The target was dTTP/UTP pyrophosphatase from Thermodesulfobacteriales.

Target sequence: MRPGDHRDRPCLFRNLVPLVLASASPRRRELLSLLGLEFEVFPAEIEETISPGKPPEEIVKELAHRKALTVARRFPEAAIIAADTLVVKGKYLLGKPKDLEEARQMLTSLSRAWHQVLTGVCIIYKKKESIFFTETKVKFRELSPEEIEAYLATGEPLDKAGAYAIQGLASAFVEKVEGSVTGVVGLPLSETVEVLLKLNLITPVKD

Starting minibinder sequence: MEVRYTEEEDEDNYIYFFFYYYDDDGNKRALFAYFVYYSDDDDKEEVRERALRKGRRIAEKYLRENQ

All structures and binding outcomes described here were computed rather than measured.

## Design 1: R50K

R50K probably made no difference to predicted binding. In the binder's helix, R50 had formed a salt bridge with target E47, which the shorter lysine hardly reached. That bridge appeared dispensable, and the starting design remained the reference.

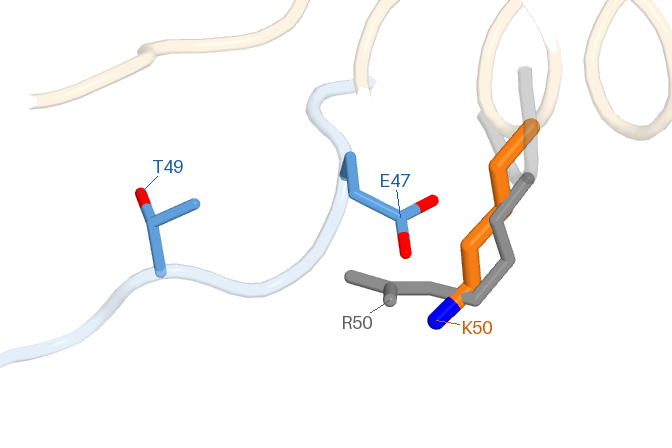
R50K beside target E47 and T49, with the old side chain in gray, the new one in orange and target residues in blue. Here and below, any dashes link polar atoms that lie close in one sampled model; the text follows the consensus of the predictions, so the two can differ.

## Design 2: F32M

Checked in silico, F32M looked like a large upgrade. On the binder's third strand, methionine lay against target P43 and E45, just as phenylalanine had. The contacts did not explain the gain, though a flexible side chain may have fitted this surface better than a rigid ring. This design became the reference.

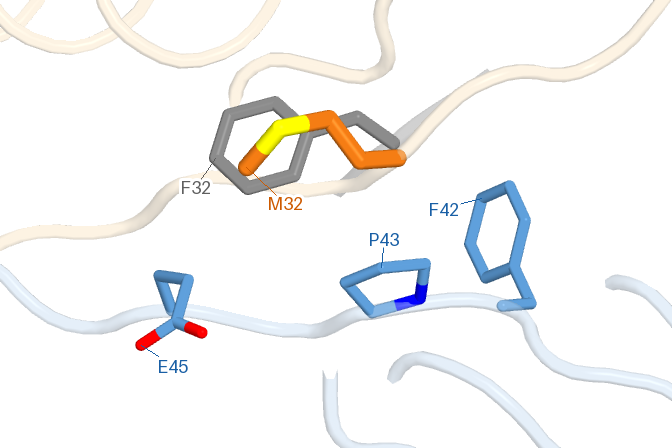
F32M with target F42, P43 and E45.

## Design 3: A30P

In the A30P variant, the modelled interaction with the target was strengthened. Alanine on the third strand had touched only target F42, whereas proline also reached target F75. Its ring plausibly offered more nonpolar surface to the two aromatic side chains. A30P joined F32M in the reference.

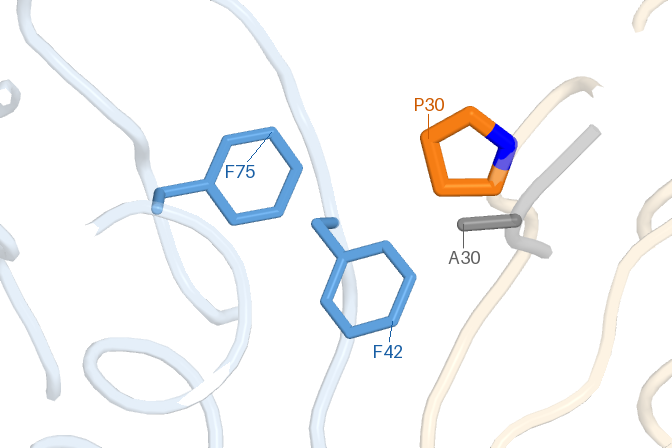
A30P with target F42 and F75.

## Design 4: I58K

With I58K, the binder was predicted to be about on par with the reference. Helix residue I58 had made no lasting target contact. Lysine paired with target E45, and binder K54 paired with target E47, while binder Y34 lost contact with target I46. The added salt bridges brought no evident net benefit, and I58K was not kept.

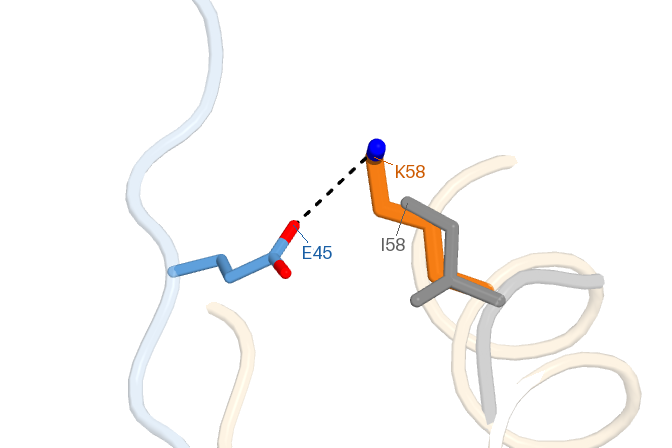
I58K with target E45.

## Design 5: Y14E

Y14E was predicted to weaken binding greatly. Tyrosine on the second strand had rested against target R66. Glutamate formed a salt bridge with that arginine, but binder D10 and D12 lost theirs, and binder F35 lost contact with target A44. The new carboxylate may have competed with its acidic neighbours while giving up the ring's packing. The reference stood.

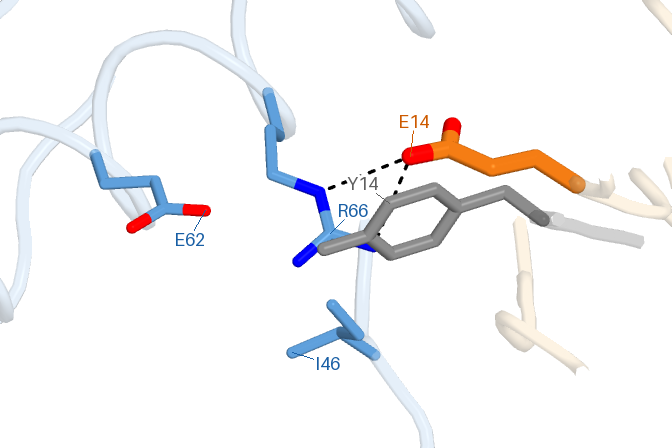
Y14E with target I46, E62 and R66.

## Design 6: F18E

The takeaway for F18E was that predicted binding deteriorated. From the second strand, phenylalanine had covered target F42, T70 and R74, but glutamate held no stable contact. Binder E8 lost its salt bridge to target R74, and binder Y16 and A33 lost their packing against target T70 and F42, respectively. Binder P30 gained contact with target R74. A charge seemed a poor replacement for the ring, even near arginines, and F18 stayed.

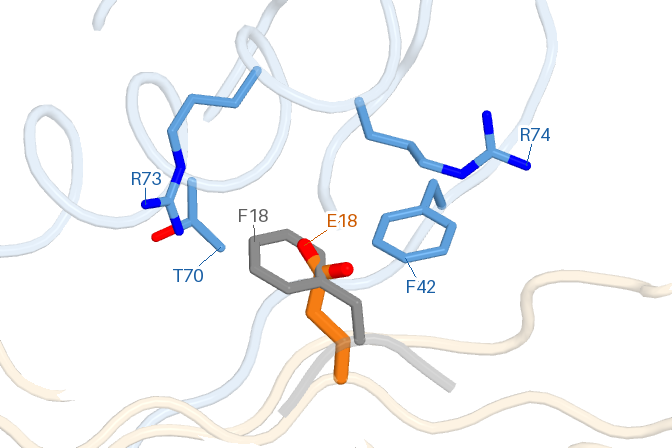
F18E with target F42, T70, R73 and R74.

## Design 7: F18V

F18V probably impaired binding, according to the prediction. Valine kept only the contact with target R74, and binder E8, Y16 and A33 suffered the same losses as with F18E. Together, the two variants suggested that nonpolar character alone was insufficient and that this position needed the ring's reach. The reference was unchanged.

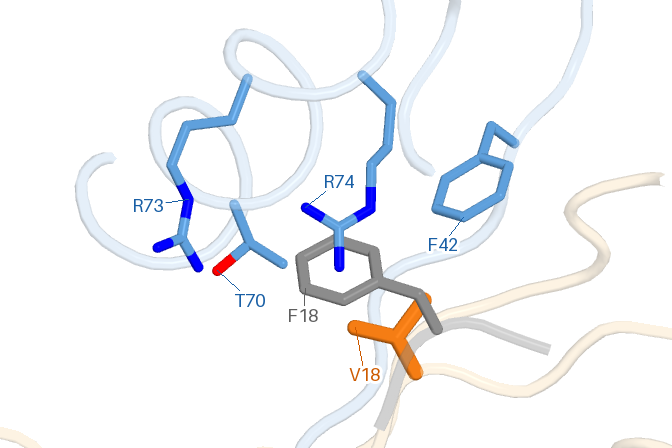
F18V with target F42, T70, R73 and R74.

## Design 8: D12Q

In silico, D12Q looked like a wash. The loop aspartate had formed a salt bridge with target R66, which neutral glutamine only grazed. The charge may have been redundant because binder D10 also paired with that arginine. D12Q was not carried forward.

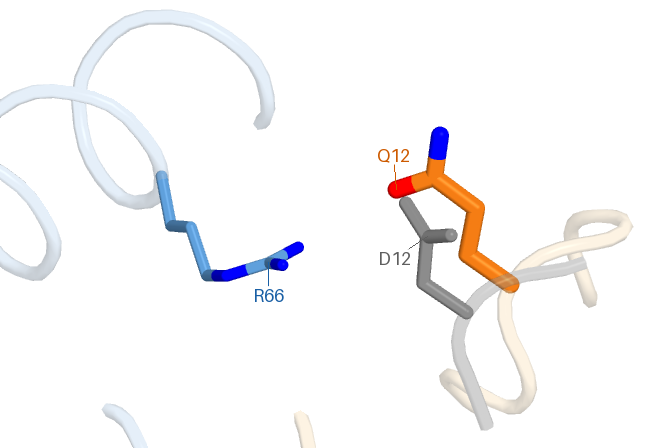
D12Q with target R66.

## Design 9: F35V

In the F35V variant, the computed interaction was greatly strengthened. Phenylalanine on the third strand had pressed against target A44, E45, I46, R66 and K67. Valine sat against target I46 and T70 and kept the backbone hydrogen bonds to target E45 and E47. Binder Y37 added another backbone bond to target E47.

A compact, β-branched residue suits a strand and may have let the two backbones pair further. The gain came despite the loss of salt bridges from binder D12 and R50 and of contact between binder Y34 and target I46. This design became the reference.

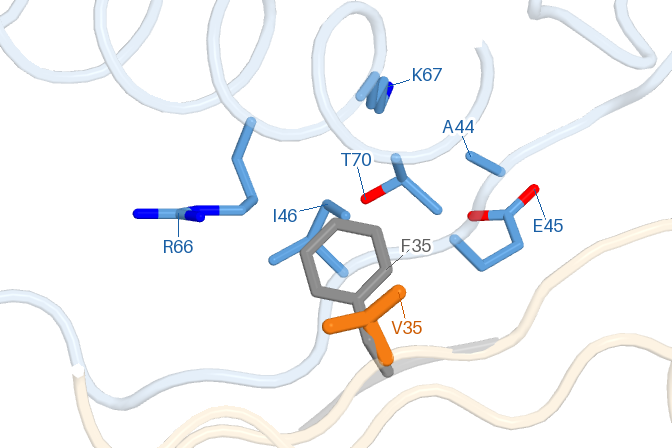
F35V with target A44, E45, I46, R66, K67 and T70.

## Design 10: F19L

F19L gave a binder expected to perform about as well as the reference. Both side chains at this second-strand position only brushed target F42, consistent with a peripheral role. Binder R50 regained its salt bridge to target E47 without apparent benefit, and F19L was set aside.

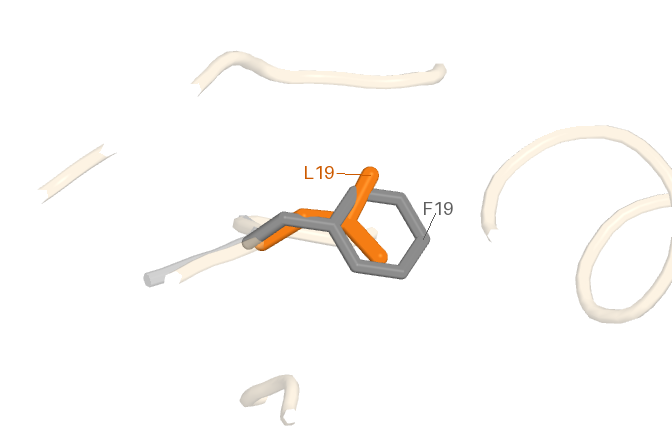
F19L, with no target residue close enough to be drawn.

## Design 11: Y14E

On the reference that now carried V35, Y14E was predicted to weaken binding. Here tyrosine had lain against target E48 and R66 and hydrogen-bonded to the former. Glutamate again paired with target R66, which lost its salt bridge to binder D10 and its hydrogen bond to binder Y16. Binder Y37 also lost its backbone bond to target E47, although binder R50 regained its bridge. Tyrosine was thus favored in both backgrounds and was retained.

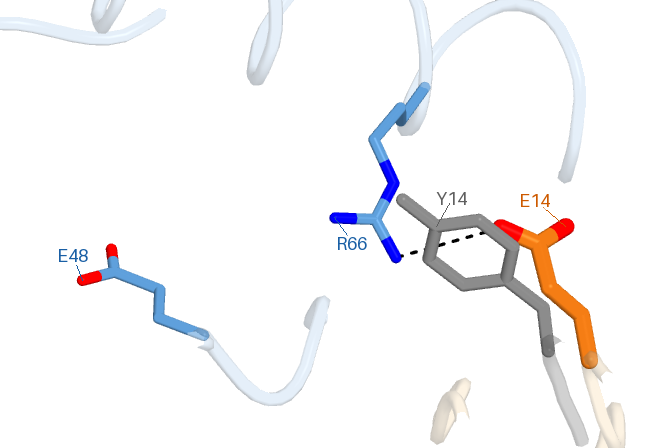
Y14E with target E48 and R66.

## Design 12: Y34R

For Y34R, the upshot was poorer predicted binding. Like tyrosine, arginine on the third strand lay along target E45 and E47, and it replaced a hydrogen bond to the latter with a salt bridge. However, binder A33 lost contact with target A44, binder V35 shifted from target T70 to R66, and binder Y37 lost its backbone bond. The complementary charge apparently did not make up for disturbed strand pairing, so Y34 stayed.

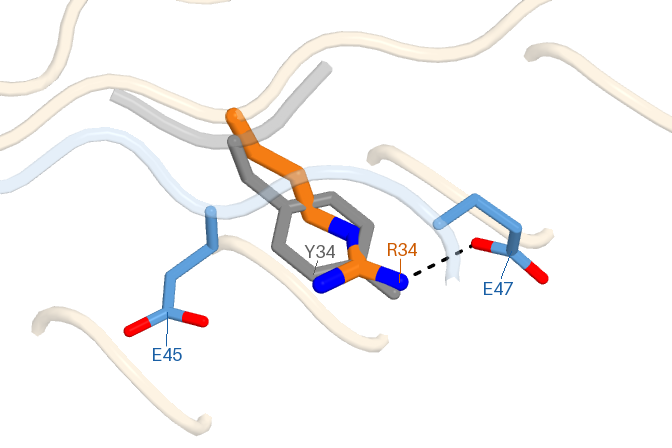
Y34R with target E45 and E47.

## Design 13: A33M

A33M probably impaired binding, and by a large predicted margin. Alanine on the third strand had touched target F42 and A44 while its backbone bonded to target P43 and E45. Methionine kept these contacts and extended to target K67, T70 and V71. Meanwhile, binder Y16 and F18 lost contact with target R73, and binder V35 with target T70. The longer side chain may have wedged the binder's sheet away from the target helix. It was not kept.

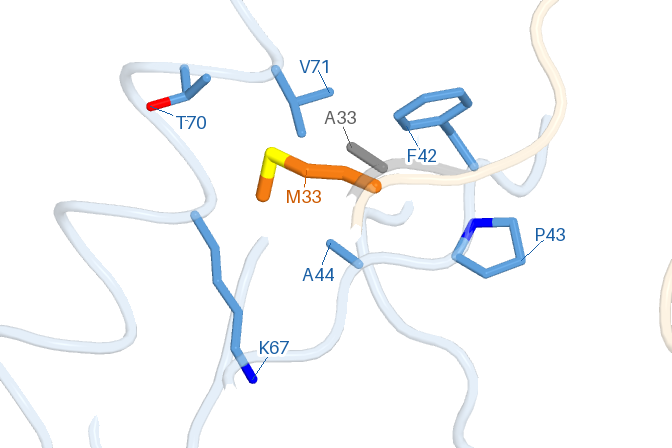
A33M with target F42, P43, A44, K67, T70 and V71.

## Design 14: L31K

Evaluated computationally, L31K looked like a downgrade. Both side chains on the third strand made only glancing contact with target F42 and P43, though binder M32 lost its packing against target E45. The cause may have been indirect, since the contacts at position 31 did not explain it. The reference kept L31.

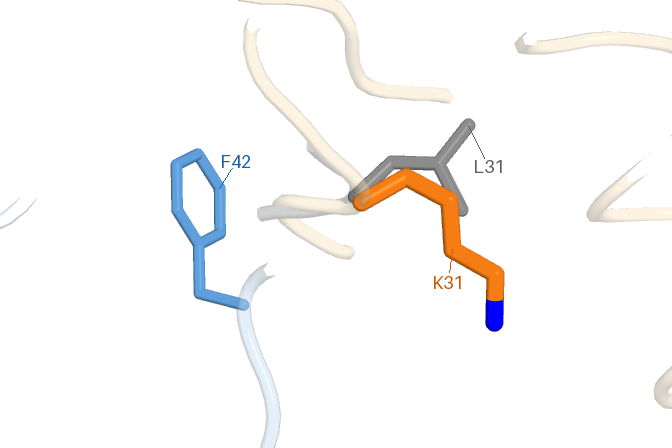
L31K with target F42.

## Design 15: V35W

In the V35W variant, the modelled interaction was greatly weakened. Tryptophan kept valine's contacts and spread onto target A44, E45, R66 and K67, much as phenylalanine had. Binder Y34 and R50 regained contacts with target I46 and E47, respectively, but binder Y37 lost its backbone bond. Both aromatic residues therefore fared far worse than valine, suggesting that bulk here obstructed strand pairing. V35 was retained.

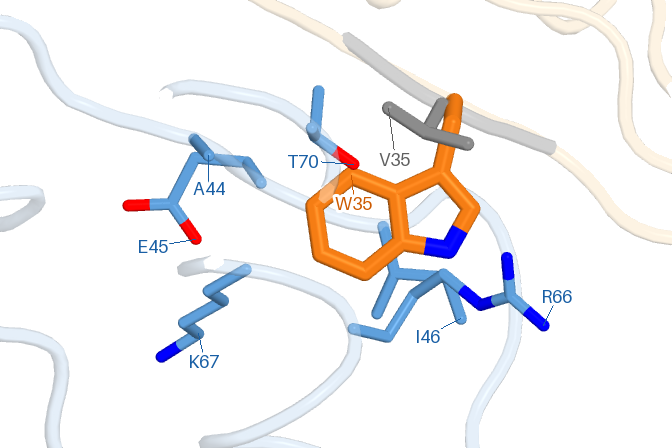
V35W with target A44, E45, I46, R66, K67 and T70.

## Overall assessment

The best design was A30P+F32M+F35V. It was predicted to bind far better than the starting design, and its interface was modelled with confidence.

Final sequence: MEVRYTEEEDEDNYIYFFFYYYDDDGNKRPLMAYVVYYSDDDDKEEVRERALRKGRRIAEKYLRENQ

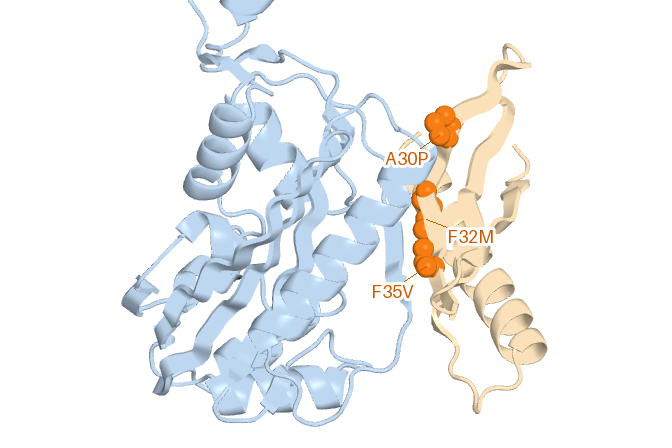
The final complex, with the target in pale blue, the binder in pale orange and the side chains of A30P+F32M+F35V as orange spheres.

The predictions favored a binder strand paired with target P43, E45 and E47 through the backbones of binder residues 33, 35 and 37. Small side chains suited the positions facing the target helix, with alanine at 33 and valine at 35. Along the same strand, the preferred residues were proline at 30 against target F42 and F75, leucine at 31, methionine at 32 and tyrosine at 34. On the neighbouring strand, aromatic rings were favored, with binder Y14 against target E48 and R66, and binder F18 across target F42, T70, R73 and R74.

The changes to avoid, by these predictions, were bulk at binder positions 33 and 35, a small side chain at 18, acids at 14 and 18, and basic residues at 31 and 34. Positions 12, 19, 50 and 58 each tolerated the one substitution tried. Overall, predicted binding depended more on close fit and backbone pairing than on extra salt bridges or additional contacts.